# Nanobody side chains against a bacterial Trm112 family protein

This site on a bacterial Trm112 family protein posed a problem of mixed chemistry. Leucines, isoleucines and prolines lay among acidic side chains across helices and loops, so a binder had to cover nonpolar surface while accommodating negative charge. All the structures and binding outcomes described here were computed, and none was measured.

Target sequence: MGNVNLDKDLLAILCCPETKQAVHLADEPLIERLNDQVARGELRNKAGQPVKEKLDGGLIRADRKILYPVRDDIPVMLIDEGIPLEPYL

Starting nanobody (VHH): QVQLQESGGGLVQPGGSLRLSCAASGFTSSIIAMRWYRQAPGEEREFVAFIYIRSGRTNYADSVKGRFTISRDNGKNTLYLQMNSLKPEDTAVYFCVAALLYERSSWGQGTQVTVSS

In silico complex, binder last:
Amino acid sequence: MGNVNLDKDLLAILCCPETKQAVHLADEPLIERLNDQVARGELRNKAGQPVKEKLDGGLIRADRKILYPVRDDIPVMLIDEGIPLEPYL
Amino acid sequence: QVQLQESGGGLVQPGGSLRLSCAASGFTSSIIAMRWYRQAPGEEREFVAFIYIRSGRTNYADSVKGRFTISRDNGKNTLYLQMNSLKPEDTAVYFCVAALLYERSSWGQGTQVTVSS
């Protein structure tokens, strides 16, 4: 169980802004692994920038290659702020 | 583009009340949620409250639960924050924030709230 509570109607219309694939709430163990990387200063977004703030949750793309952060129950659906998952899985 | 204009801030004694307003204009159809944040001098900004536009569901920071109420005008793009039982710790600049679908959030200029005897 995560700390994220998104409206179901919002989830139903969200998609990856780059590929239009569906997105789904990421499970808590994945978010914890990513937050370990945030704490170590090692998590990078697609723009190559360090992710400095702990993730409250995330929306994982259907192909499981990209995660979009959720902060304060609001999804961050910006291409450059997506987190490529391969380096961390 | 969305423009946000806050109003209703001011000086108030402890235990008093204020109501903040935030008027949204422009291309408001992309707004998915409205929020209030606050920032005291020398501190990072702090979440206060949000409301989802479609469902009306709200959430509050623990520090303001029971004292603050977020609401919006039915059929209009005006957001309110009713602040009761104000404390000196509530002193801050309060920002209205619109969360947009696939765009960065829009922020207002802020309105000062000062709680002092």
């Amino acid at each position: 169980m995560g700390n994220v509570n998104l409206d179901k109607d919002l989830l139903a219309i969200l998609c990856c802004p780059e590929t239009k694939q569906a997105v789904h709430l990421a499970d808590e163990p994945l978010i914890e692994r990513l937050n370990d990387q945030v704490a170590r200063g090692e998590l990078r977004n697609k723009a190559g920038q360090p992710v400095k703030e702990k993730l409250d949750g995330g929306l994982i793309r259907a192909d499981r290659k990209i995660l979009y952060p959720v902060r304060d129950d609001i999804p961050v659906m910006l291409i450059d702020e997506g987190i490529p998952l391969e380096p961390y899985l | 583009q969305v423009q946000l204009q806050e109003s209703g801030g001011g000086l108030v004694q402890p235990g008093g009340s204020l109501r903040l307003s935030c008027a949204a204009s422009g291309f408001t159809s992309s707004i998915i949620a409205m929020r209030w944040y606050r920032q005291a001098p020398g501190e990072e900004r702090e979440f206060v409250a949000f409301i989802y536009i479609r469902s009306g569901r709200t959430n509050y920071a623990d520090s303001v639960k029971g004292r603050f109420t977020i609401s919006r005008d039915n059929g209009k793009n005006t957001l309110y924050l009713q602040m009761n039982s104000l404390k000196p710790e509530d002193t801050a600049v309060y920002f209205c924030v619109a969360a947009l679908l696939y765009e960065r959030s829009s922020w207002g200029q802020g309105t000062q709230v000062t709680v002092s005897s």

Residues are numbered sequentially along each chain, without an antibody numbering scheme. Each design was compared with the working design, the best one up to that point, which at first was the starting nanobody.

Design 1. The binder was changed by I32->N in CDR1, and what followed for predicted binding was impairment. The isoleucine had rested against target L10 and P75, while the asparagine variant could not be placed reliably on the target. A polar amide was probably a poor partner for these nonpolar residues.

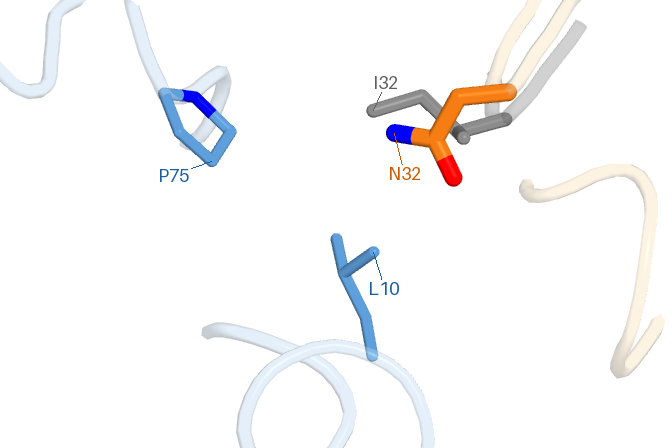
I32->N beside target L10 and P75, with the old side chain gray, the new one orange and target residues blue. Here and below, any dashes link polar atoms that lie close in one sampled model; the text counts only contacts that most of the models share.

Design 2. Consider Y52->F/R57->P/Y102->R, which worsened predicted binding. In CDR2, Y52 had hydrogen-bonded to the backbone of target D73, and R57 had formed a salt bridge with target D7. In CDR3, Y102 had lain against target P17 and M77. No dependable complex emerged, and the cost could not be divided among the replacements.

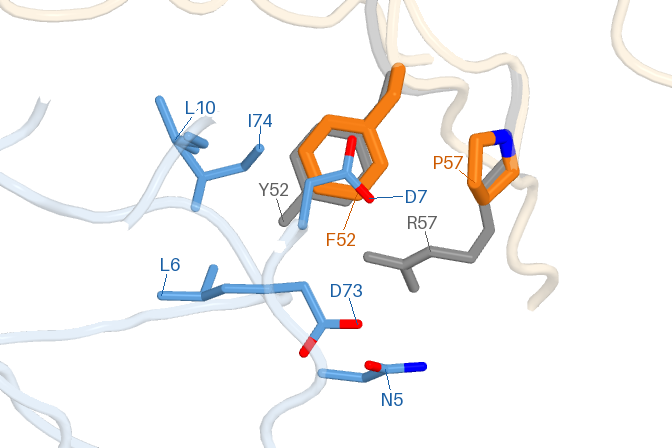
Y52->F/R57->P laid onto the earlier design's pose, near target N5, D7 and D73.

Design 3. In the model, A33->S in CDR1 appeared to leave the binder no better or worse at binding the target. The alanine had only grazed target I74, so there may have been little to lose, although the variant's position was uncertain. The replacement was not kept.

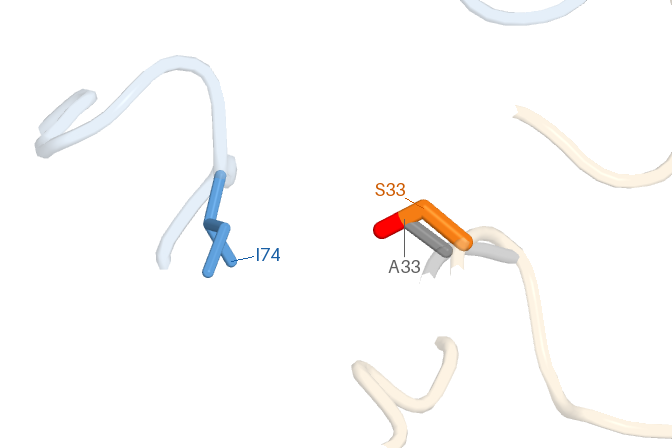
A33->S beside target I74.

Design 4. The computed consequence of S55->D/R57->S/E103->D was weakened binding. Binder S55 and R57 had both engaged target D7, while E103 in CDR3 had only brushed target L78. Removing a positive charge and adding a negative one near D7 plausibly caused repulsion, but the variant had no trustworthy pose to confirm this.

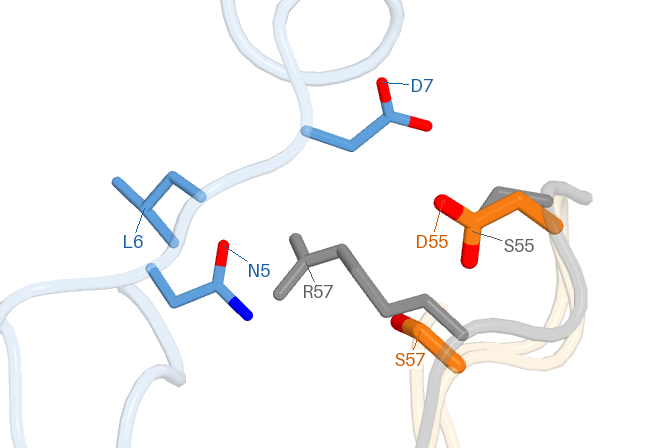
S55->D/R57->S near target N5, L6 and D7.

Design 5. With Y102->N, what followed for predicted binding was impairment. The tyrosine had covered target P17 and M77 and hydrogen-bonded to the backbone of target C15. The new arrangement was unresolved, but asparagine probably lacked the reach and the broad ring face to do both jobs.

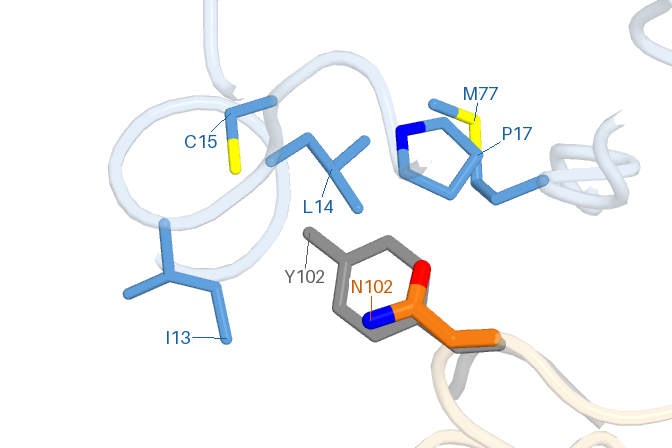
Y102->N near target C15, P17 and M77.

Design 6. Consider I32->T/F50->N/Y52->S, which worsened modelled binding. The original side chains had met target L10 and P75, target D73, and target L6, D7 and D73, respectively. Each replacement was smaller and more polar, so together they may have stripped away too much contact surface. No reliable placement was found.

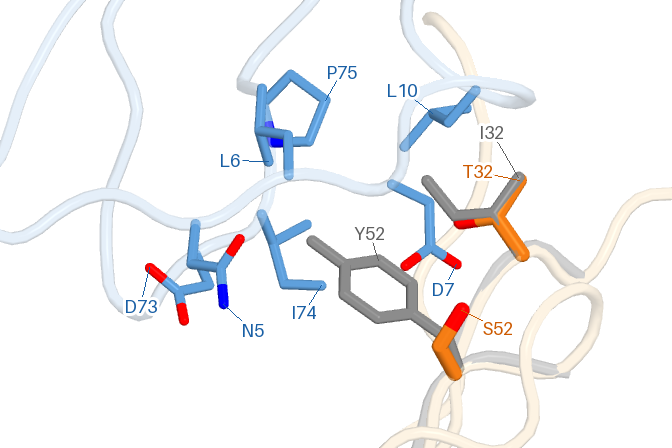
I32->T/Y52->S laid onto the earlier design's pose, near target D7, L10, D73 and P75.

Design 7. In the model, S55->H/Y102->H/R104->H appeared to leave the binder worse at binding the target. Besides altering the partners of target D7 and C15, it removed the CDR3 arginine that lay along target L78 and paired with target E81. Histidine, shorter and mostly uncharged, would be a poor substitute there, though the pose was doubtful and no replacement was isolated.

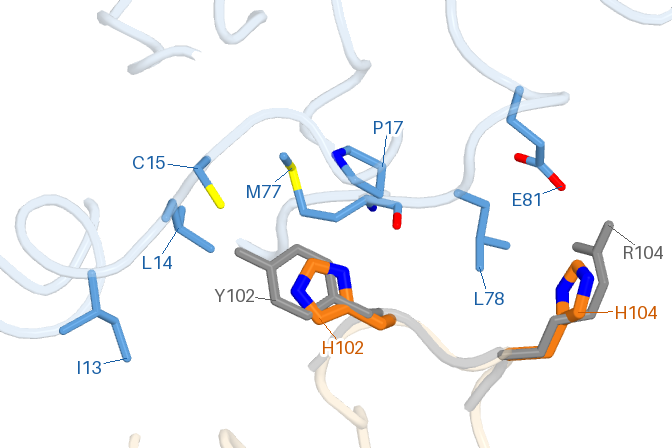
Y102->H/R104->H near target C15, P17, M77, L78 and E81.

Design 8. The predicted consequence of R35->G/S55->K/Y102->R was weakened binding. Binder R35 in CDR1 had leaned on target I74, and glycine left no side chain to do so. The serine that bonded to target D7 and the ring over target P17 and M77 also went. The variant was not convincingly placed, leaving each replacement's share unknown.

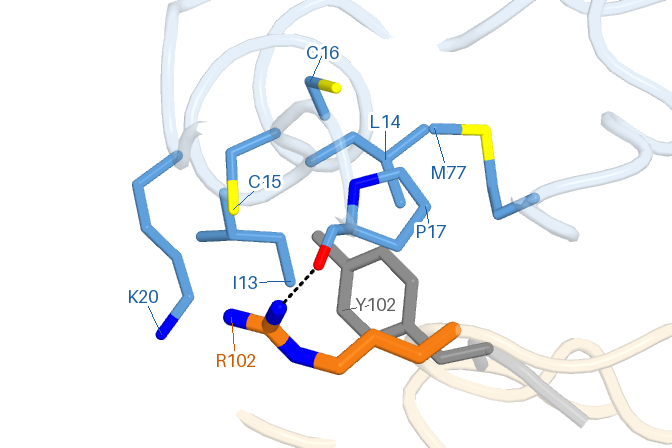
Y102->R near target C15, P17 and M77.

Design 9. The binder was changed by F50->P in CDR2, with no net effect on predicted binding. The phenylalanine had lain against target D73, and the new pose was uncertain. The contacts did not explain why so drastic a replacement was tolerated, and it was not carried forward.

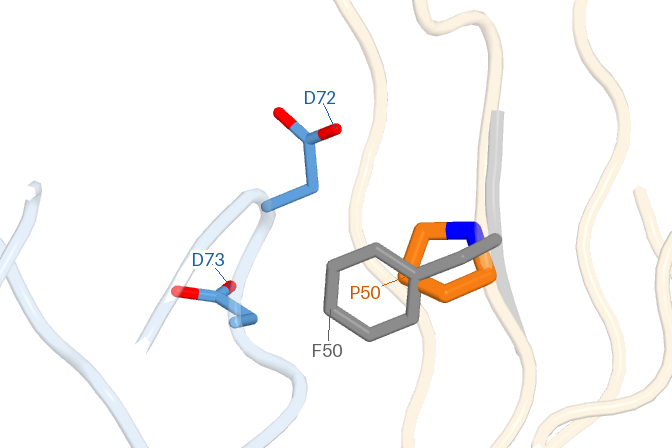
F50->P beside target D72 and D73.

Design 10. Consider Y52->F/S55->N/L101->V, which tended to leave predicted binding alone. Binder F52, lacking a hydroxyl, lost the bond to the backbone of target D73 and met target L10 instead of L6 and D7. Binder N55 kept a hydrogen bond to D7, while V101 in CDR3 gave up a faint touch on target I13 and L14. Gains and losses may have cancelled, and the working design stayed.

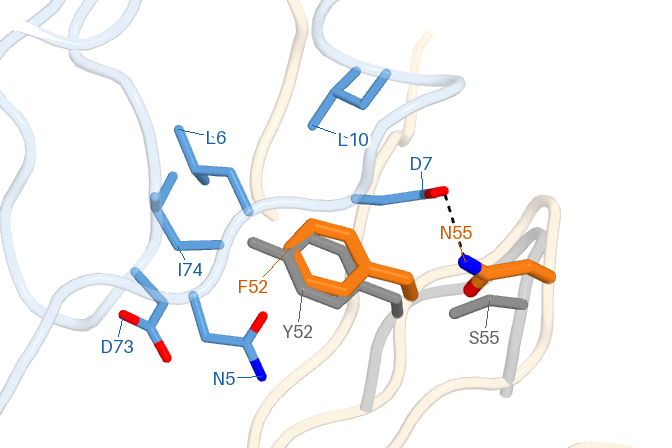
Y52->F/S55->N near target D7, L10 and D73.

Design 11. In the model, R35->H/F50->I/R57->I appeared to leave the binder worse at binding the target. The old residues had contacted target I74, target D73, and target N5 and D7, respectively. No credible complex was obtained, but losing two arginines near an acidic surface was a plausible cause.

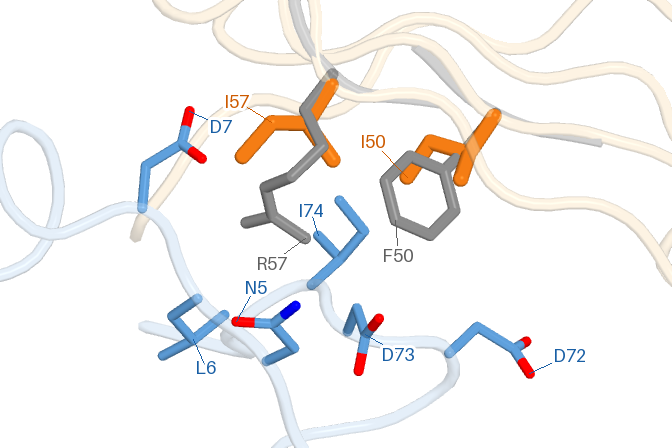
F50->I/R57->I laid onto the earlier design's pose, near target N5, D7 and D73.

Design 12. The computed consequence of L101->H was weakened binding. The leucine had only skimmed target I13 and L14, and the variant's placement was unreliable. Since valine had been tolerated in design 10, the trouble may have been a polar ring beside nonpolar residues more than the loss of leucine.

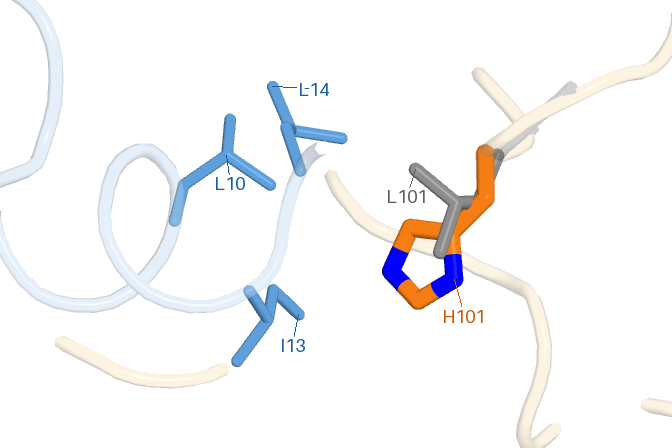
L101->H near target L10, I13 and L14.

Design 13. The binder was changed by R57->V, and what followed for predicted binding was impairment. The arginine had supplied a salt bridge to target D7 and a hydrogen bond to the backbone of target N5. A valine side chain can make neither, which probably explained the loss, although its pose remained unsettled.

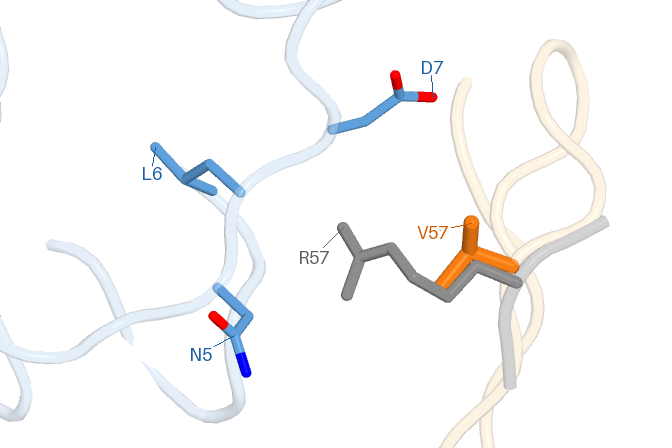
R57->V near target N5, L6 and D7.

Design 14. Consider A99->Y in CDR3, which greatly improved predicted binding. Both residues touched target I74, but the ring offered much more surface. Binder F50 now also reached I74, Y52 reached target L10, and R35 left I74 to hydrogen-bond with the backbone of target D72. Framework Y37 lost its bond to D72, and R57 no longer lay against target N5. Better enclosure of I74 probably outweighed these losses, and this became the working design.

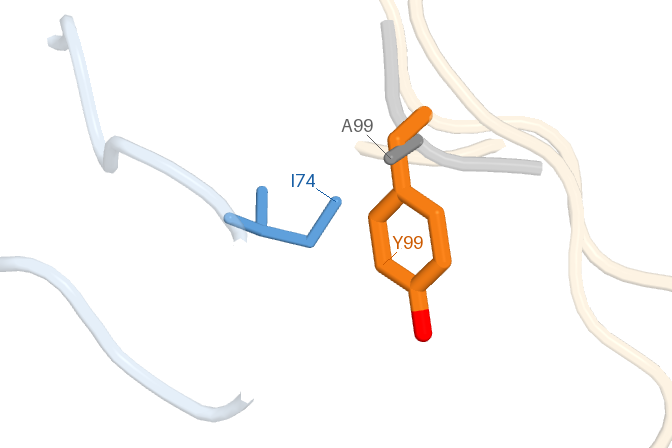
A99->Y beside target I74.

Design 15. In the model, I32->W/F50->M/Y99->I appeared to leave the binder far worse at binding the target. Binder W32 kept target L10 but exchanged P75 for D9 and I13. Binder M50 made no lasting contact, while I99 still touched target I74, joined by R35. Binder Y52 lost target L10 and its bond to D73, and R54 in CDR2 lost target D9. Removing the rings around I74, or crowding by tryptophan, could each have contributed.

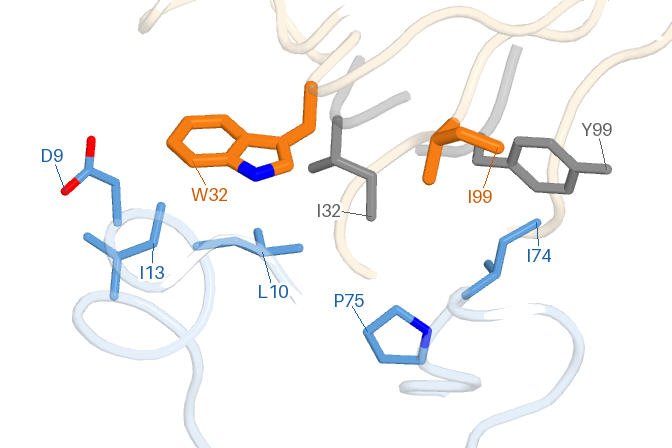
I32->W/Y99->I near target L10, I13, I74 and P75.

Design 16. The predicted consequence of I32->F/Y52->R/R54->Y was strengthened binding. Binder F32 retained target L10 and P75 and added I74. Binder R52 gave up target L10 but formed a salt bridge with D73 and took over the bond to the N5 backbone from R57. Binder Y54 covered target L10 as well as the D9 and I13 that arginine had touched. Elsewhere, the S55 backbone bonded to target D7, L101 settled against target I13, and Y102 reached target L14. The exchange seemed to match charge to acid and ring to helix, though no replacement could take sole credit. All three entered the working design.

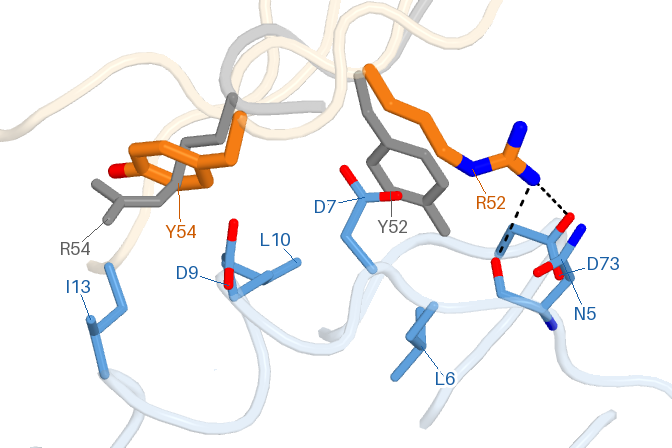
Y52->R/R54->Y near target N5, D7, D9, L10, I13 and D73.

Design 17. The binder was changed by Y54->K, and what followed for predicted binding was severe impairment. The ring had spanned target D9, L10 and I13, whereas lysine hardly reached D9. Binder R52 left target N5 and D73 for a salt bridge with D7, and the S55 backbone lost its bond to D7. Lysine, lacking the flat face of tyrosine or the earlier arginine, probably failed to seat CDR2 against the helix.

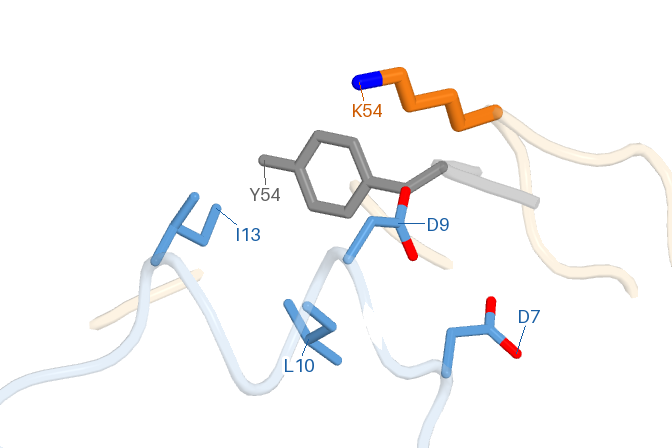
Y54->K near target D7, D9, L10 and I13.

The best binder overall was design 16, carrying I32->F/Y52->R/R54->Y/A99->Y. It was predicted to bind far better than the starting nanobody, and its interface was modelled with confidence.

Final sequence: QVQLQESGGGLVQPGGSLRLSCAASGFTSSIFAMRWYRQAPGEEREFVAFIRIYSGRTNYADSVKGRFTISRDNGKNTLYLQMNSLKPEDTAVYFCVAYLLYERSSWGQGTQVTVSS

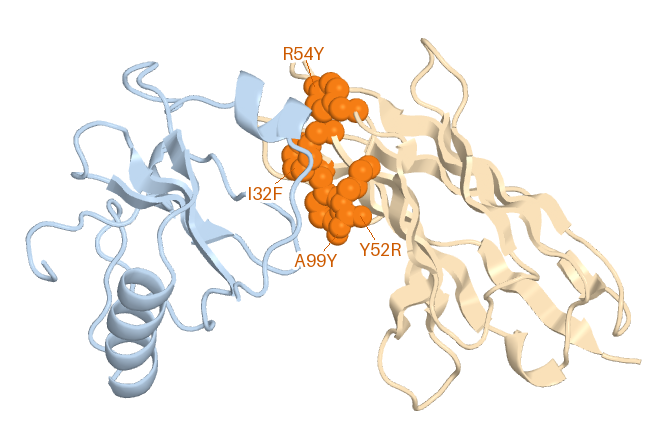
The whole final complex, with the target pale blue, the binder pale orange and side chains that differ from the start as orange spheres.

The predictions favored aromatic cover for this target's nonpolar patches. Binder Y99, with F32 and F50, surrounded target I74, Y54 lay across the helix at target L10 and I13, and Y102 covered target L14, P17 and M77 while bonding to the C15 backbone. Single replacements supported the tyrosines at 54, 99 and 102 most directly.

Around those patches, the predictions favored positive charges and hydrogen-bond donors: binder R52 at target D73, R104 at target E81, R35 at the target D72 backbone and S55 at target D7. Binder R57 mattered in the starting design but made no steady contact in the final one.

The replacements to avoid, by the same predictions, were asparagine at binder positions 32 and 102, histidine at 101, and lysine at 54, despite the nearby acids. Tryptophan at 32 and aspartate at 55 were also suspect, although each was tried only alongside other replacements.